# Nanobody variants against a Blautia PTS EIIB domain

The target is a PTS EIIB type-1 domain-containing protein from Blautia, possibly just one domain of it.

Target sequence: MREKRISKEIDFKEMAQAFLEGAGGRENIISCYNCITRLRLKVKEHTAVDEEKIKDSGAAAVFWPEADLLHIVLGPQVFDVAREMKKLMEK

Starting nanobody (VHH): EVQLVESGGGLVQPGGSLTLSCAASGSISSIDVMAWYRQAPGKKRELVAGIFRGGIIHYADSVKGRFTISRDNAKNSVYLQMNSLRAEDTAVYYCAWELSDENGTMHWGQGTLVTVSS

Predicted starting complex, target first:
């Protein structure tokens, strides 16, 4: 019964893990923050990013405003995912 | 050109309250999401609260239960009611709008200073 409550929190952790891996791993990410709807990542190598993995892991869209700037569109859930991303980036 | 104008900042004692306002001026065709950010001296700008067109609201953990975000769509305005203020709430508060274009263009206000001090 308590596992249902935990699964929601685990889903955001799993999403964040998938986005980190899809972005080419921790070593490929120079910076990660969110704005109101998007995760915004500056990456070292664009070609290390697996866009299809990111889209398949819950992103509504993926954009590249600059060659090294990746936007992952998440809408309102961005705040929860970004919290989990911060935990992963700090470790 | 869109301009965001914040007001309502000031000096307040711990435990006090303030209401911040943000109004848009200029041409705005669509606004999906509006938010308040803050930046304390020497720290990164951080999200305080966001409100989406459909009414979904998010608060930073540090302000939940103390701050309330609201909007008036007819006036293209967003408000932040801040209660139970603490010294760590001292910051410049910025209104922000994120456009839904491919670039995710952010529009920022000039900021309004909130100082919480005895």
């Amino acid at each position: 019964m308590r596992e249902k409550r935990i699964s929601k929190e685990i889903d955001f952790k799993e999403m964040a893990q998938a986005f980190l891996e899809g972005a080419g791993g921790r070593e490929n990410i120079i910076s990660c923050y969110n704005c109101i709807t998007r995760l915004r990542l500056k990456v070292k190598e664009h070609t290390a990013v697996d866009e299809e993995k990111i889209k398949d892991s819950g992103a509504a869209a993926v954009f590249w405003p600059e060659a090294d700037l990746l936007h992952i569109v998440l809408g309102p859930q961005v705040f929860d995912v970004a919290r989990e991303m911060k935990k992963l980036m700090e470790k | 050109e869109v301009q965001l104008v914040e007001s309502g900042g000031g000096l307040v004692q711990p435990g006090g309250s303030l209401t911040l306002s943000c109004a848009a001026s200029g041409s705005i065709s669509s606004i999906d999401v509006m938010a308040w950010y803050r930046q304390a001296p020497g720290k990164k700008r951080e999200l305080v609260a966001g409100i989406f067109r459909g009414g979904i609201i998010h608060y930073a953990d540090s302000v939940k239960g103390r701050f309330t975000i609201s909007r008036d769509n007819a006036k293209n305005s967003v408000y932040l009611q801040m209660n139970s203020l603490r010294a760590e709430d001292t910051a410049v508060y910025y209104c922000a709008w994120e456009l839904s274009d491919e670039n995710g263009t952010m529009h920022w206000g000039q900021g309004t200073l909130v100082t919480v001090s005895s």

The site spans target loop residues C35, I36, T37, P65 and G75, strand residues R38, R40, F63 and H71, and helix residues P76, F79 and K86. Numbering is sequential along each chain, and all mutations are in the binder. Structures and binding effects alike are computed from a model of the interface, not measured. The starting design is the first running best.

1. E102I changes a CDR3 glutamate that rests on target F63 and hydrogen-bonds through its backbone to target R38. It is likely neutral for binding. Isoleucine keeps both contacts, suggesting the charge is dispensable, but is not carried forward.

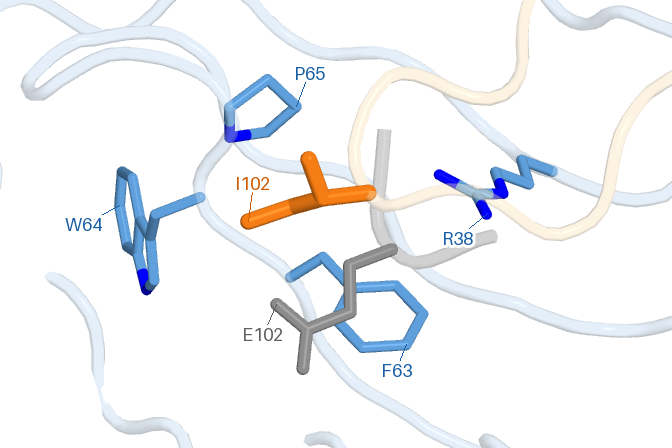
E102I near target R38 and F63, with the old side chain gray, the new one orange and target residues blue. In every panel, a dashed line is a polar contact in that particular model; some don't hold up in repeat predictions, and the text doesn't count them.

2. E98T replaces a CDR3 glutamate that packs against and hydrogen-bonds to target I36 and T37 and forms salt bridges with target R38 and R40. It is expected to weaken binding greatly. No reliable pose emerges; threonine, short and neutral, probably cannot sustain that network.

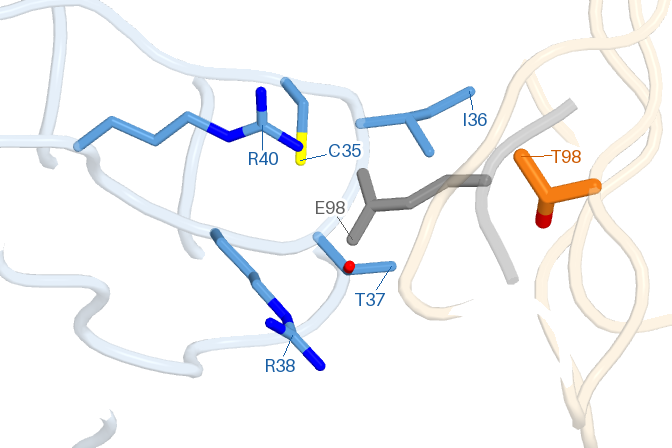
E98T with target I36, T37, R38 and R40.

3. F52T removes a CDR2 ring lying across target I36, G75, P76 and F79. Its predicted effect is to reduce binding sharply. The binder cannot be placed with confidence, perhaps because threonine covers too little of this nonpolar patch.

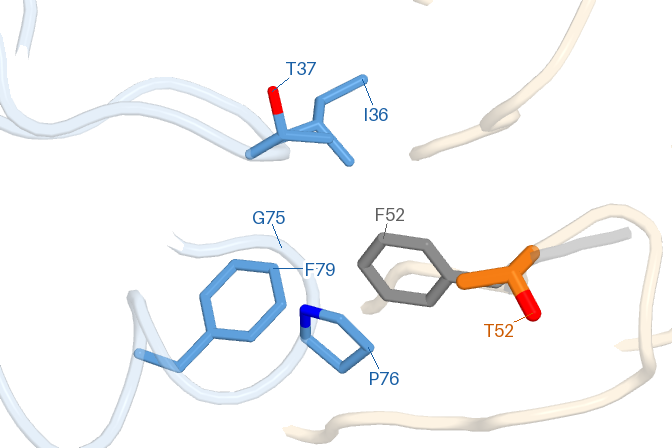
F52T, laid onto the earlier design's pose, with target I36, G75, P76 and F79.

4. M106R alters a CDR3 methionine touching target C35 and I36. Against the running best, the variant is predicted to bind more weakly. Its pose is uncertain, but a charged group plausibly suits these nonpolar neighbours poorly.

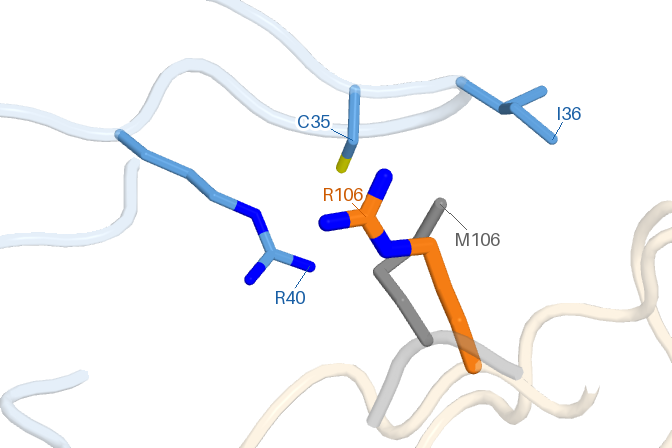
M106R beside target C35, I36 and R40.

5. V33A trims a CDR1 valine in contact with target I36. It is likely beneficial for binding and becomes the running best. Alanine still touches I36, and its smaller size may let the target loop settle better. Binder K44 now lies near the similarly charged target K86.

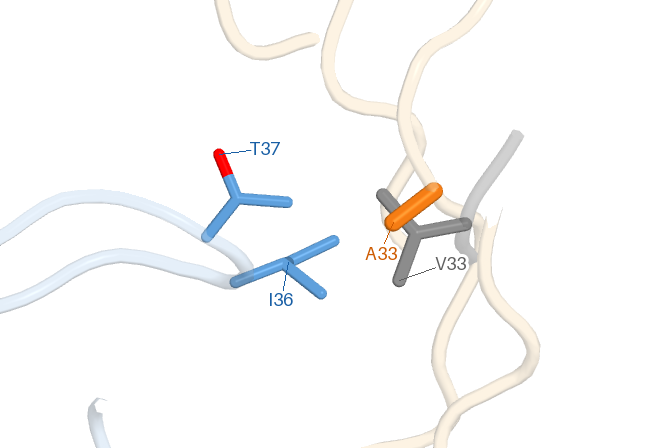
V33A beside target I36 and T37.

6. E98S swaps out the glutamate that engages target I36, T37, R38 and R40. It is expected to weaken binding severely. No dependable pose results, and a small hydroxyl presumably offers neither the reach nor the charge of the carboxylate.

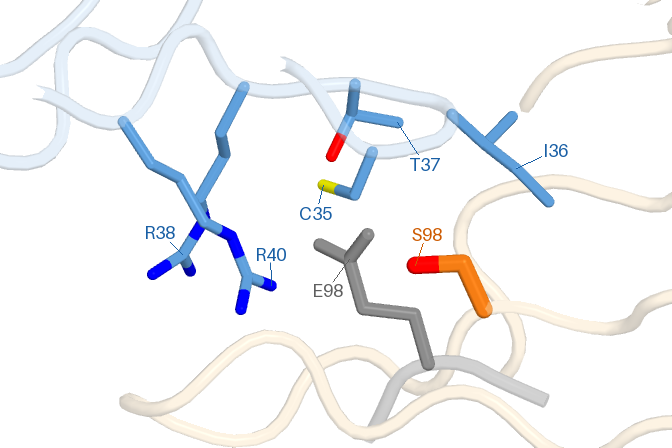
E98S with target I36, T37, R38 and R40.

7. M106F puts a ring in place of the methionine against target C35 and I36. The computed effect is a large reduction in binding. Phenylalanine touches both residues, so the contacts do not explain the loss. Given the arginine result, the position may need a chain both flexible and nonpolar.

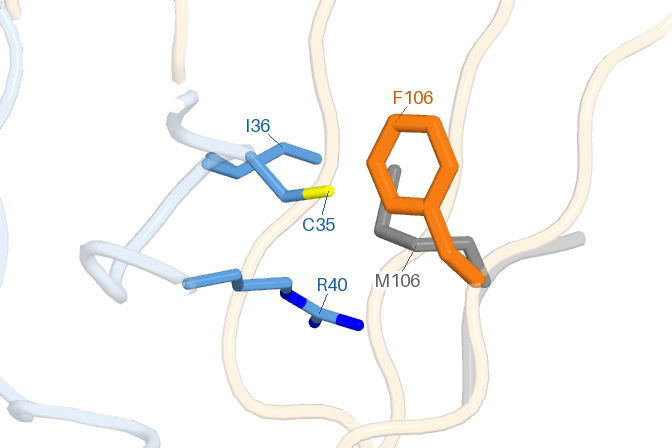
M106F beside target C35, I36 and R40.

8. G104S adds a side chain to a CDR3 glycine whose backbone hydrogen-bonds to target R40. The variant is predicted to bind far more weakly than the running best. Serine keeps that bond and touches target R38, but binder E98 loses both salt bridges. The extra bulk may disturb the arginines.

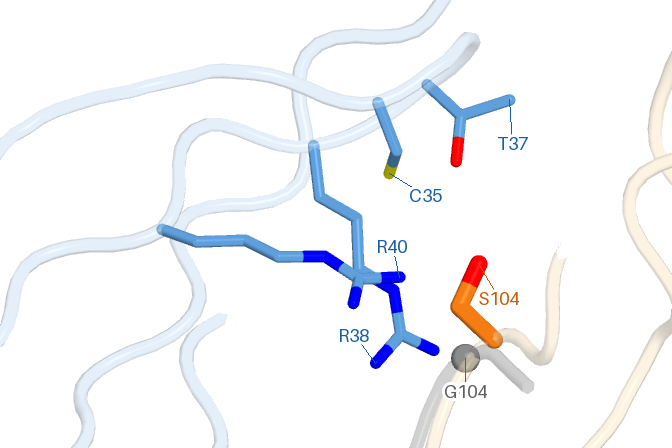
G104S near target R38 and R40.

9. A96W enlarges a CDR3 alanine that only grazes target I36. It is likely very detrimental to binding. Tryptophan and binder L47 now meet I36, and binder M106 reaches target R40. However, binder A35 loses I36 and binder E98 loses its hydrogen bond to the I36 backbone, suggesting that the ring displaces the loop.

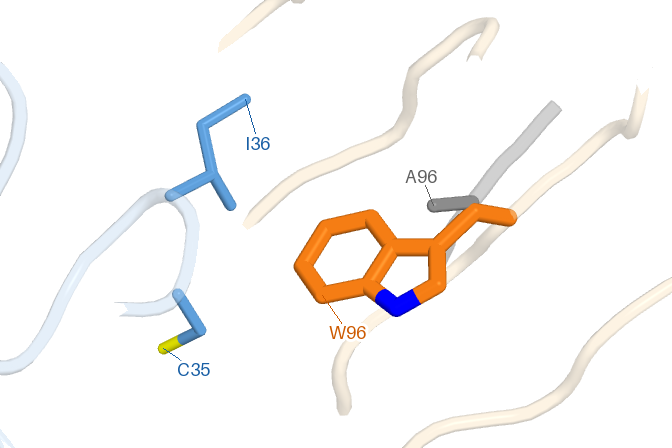
A96W beside target C35 and I36.

10. F52E replaces the ring that, in the running best, covers target I36, T37, G75 and P76. It is expected to weaken binding greatly. Glutamate retains only P76, and binder E98 loses its salt bridge to target R40. A carboxylate seems a poor substitute for a broad nonpolar face.

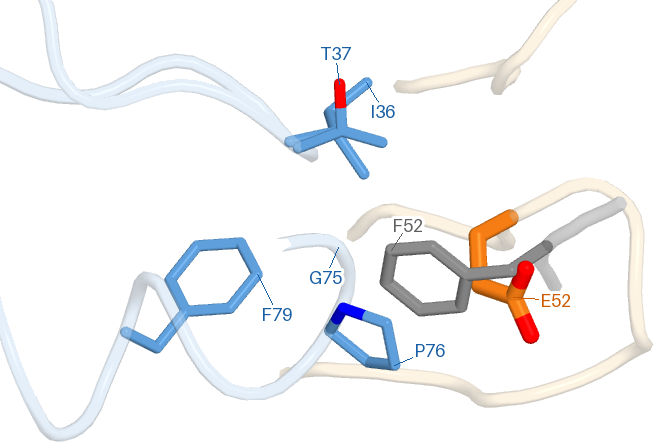
F52E with target I36, T37, G75 and P76.

11. E98Y exchanges the glutamate bonded to target I36, T37, R38 and R40 for an aromatic residue. Its modelled effect is to reduce binding steeply. Tyrosine leans on target C35 and I36 without the hydrogen bonds or salt bridges, and nearby packing shifts. Bulk apparently cannot replace the polar network.

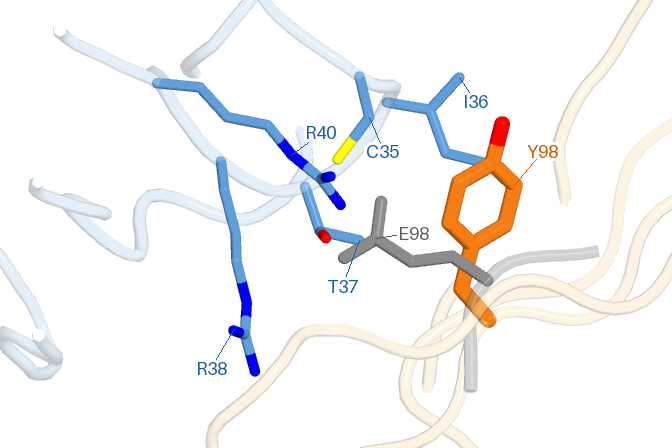
E98Y with target C35, I36, R38 and R40.

12. E102I, now on the V33A background, replaces the glutamate contacting target F63 and R38. The variant is predicted to bind tighter and becomes the running best. The F63 contact and backbone bond to R38 persist. A nonpolar chain may suit the ring better, though the contacts do not explain why the same mutation was neutral in variant 1.

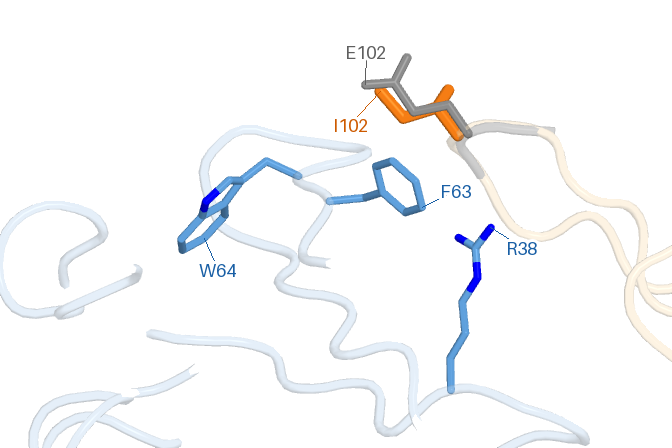
E102I near target R38, F63 and W64.

13. I56V shortens a CDR2 isoleucine resting on target P76. It is likely neutral for binding and is not kept. Valine still reaches P76, so the extra carbon seems unnecessary. Binder D32 gains a salt bridge to target R38, and binder N103 a backbone hydrogen bond to target R40, without evident net benefit.

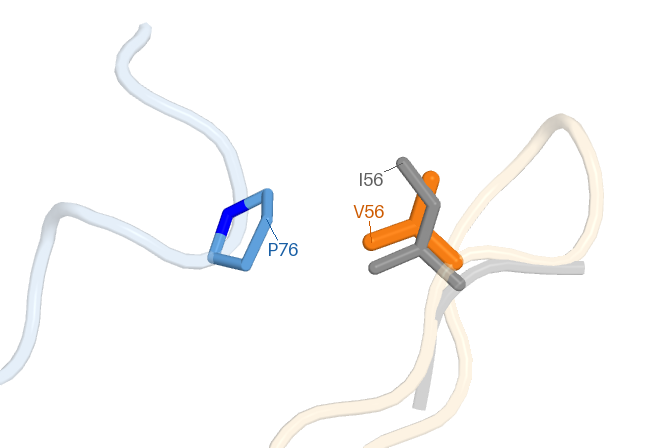
I56V beside target P76.

14. E98H substitutes histidine for the glutamate that ties together target I36, T37, R38 and R40. It is expected to weaken binding. Histidine keeps only the packing against I36, which loses binder A35 and Y37 while gaining binder L47. The missing carboxylate is again the probable cause.

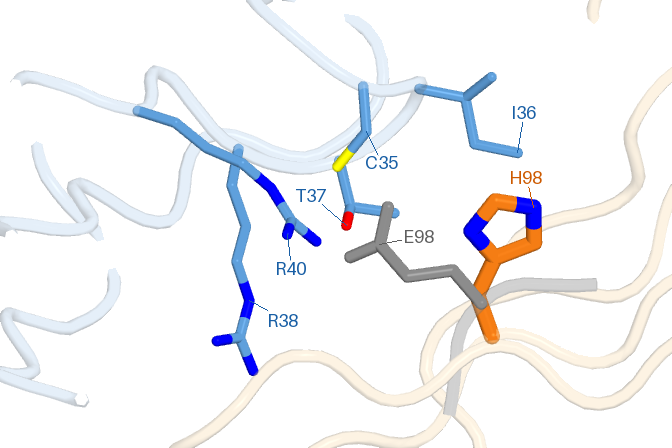
E98H with target I36, T37, R38 and R40.

15. F52I trades the ring over target I36, T37, G75 and P76 for a branched chain. The predicted effect is a large drop in binding. Isoleucine touches only T37 and P76. Together with the threonine and glutamate results, this suggests that the ring's breadth matters as well as its hydrophobicity.

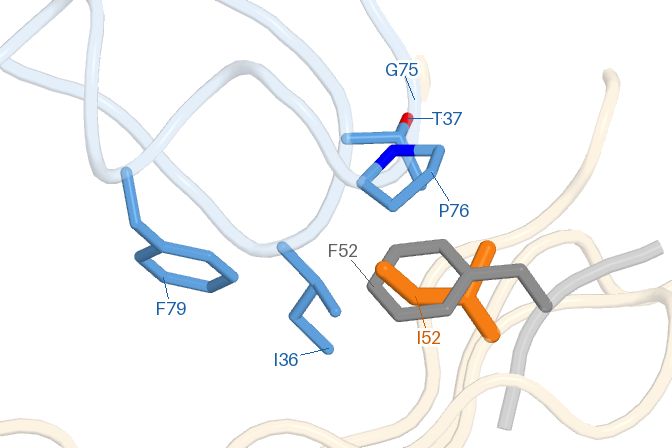
F52I with target I36, T37, G75 and P76.

16. A33S adds a hydroxyl to the alanine beside target I36. Compared with the running best, the variant is computed to bind much more weakly. Serine still touches I36, so the cost may lie in burying a polar group. With valine also behind alanine, small and nonpolar appears to fit best.

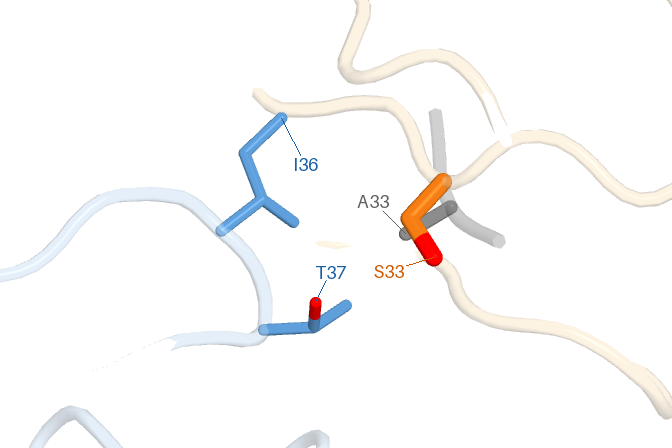
A33S beside target I36 and T37.

17. H58L changes a CDR2 histidine lying against target F79. It is likely beneficial for binding and becomes the running best. Leucine keeps that contact and probably gives the phenyl ring a more hydrophobic partner.

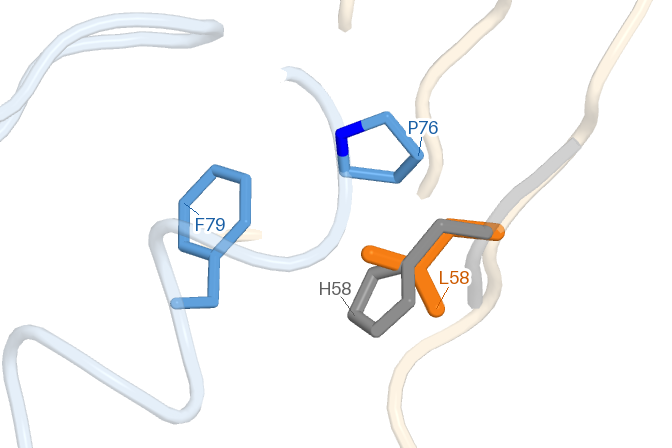
H58L near target P76 and F79.

18. D32L replaces a CDR1 aspartate that just brushes target T37 and R38. It is expected to weaken binding greatly. Leucine settles against T37, while binder F52 loses target G75. That shift, or the loss of negative charge near R38, may be responsible.

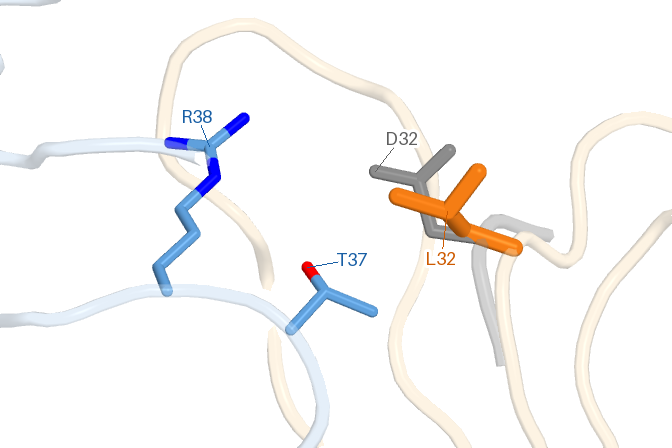
D32L near target T37 and R38.

The best design overall is V33A+H58L+E102I. It is predicted to bind far better than the start, with a confidently modelled interface.

Final sequence: EVQLVESGGGLVQPGGSLTLSCAASGSISSIDAMAWYRQAPGKKRELVAGIFRGGIILYADSVKGRFTISRDNAKNSVYLQMNSLRAEDTAVYYCAWELSDINGTMHWGQGTLVTVSS

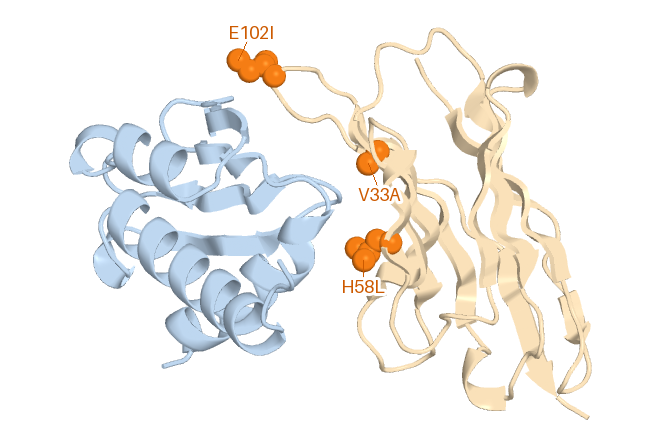
The whole final complex, with the target pale blue, the binder pale orange and side chains that differ from the start as orange spheres.

The predictions favor a binder that surrounds target I36 with closely fitted nonpolar groups and pairs target R38 and R40 with a negative charge. On the binder, that means glutamate at 98 for hydrogen bonds and salt bridges, phenylalanine at 52 for broad coverage, and flexible methionine at 106. Small residues suit the tight spots: alanine at 33 and 96, and glycine at 104. Leucine at 58 suits target F79, and isoleucine at 102 suits target F63, at least alongside binder A33. Position 56 accepts isoleucine or valine.

The predictions disfavor removing the acid at binder 98 or 32, losing the ring at 52, crowding 96 or 104, a hydroxyl at 33, and arginine or phenylalanine at 106.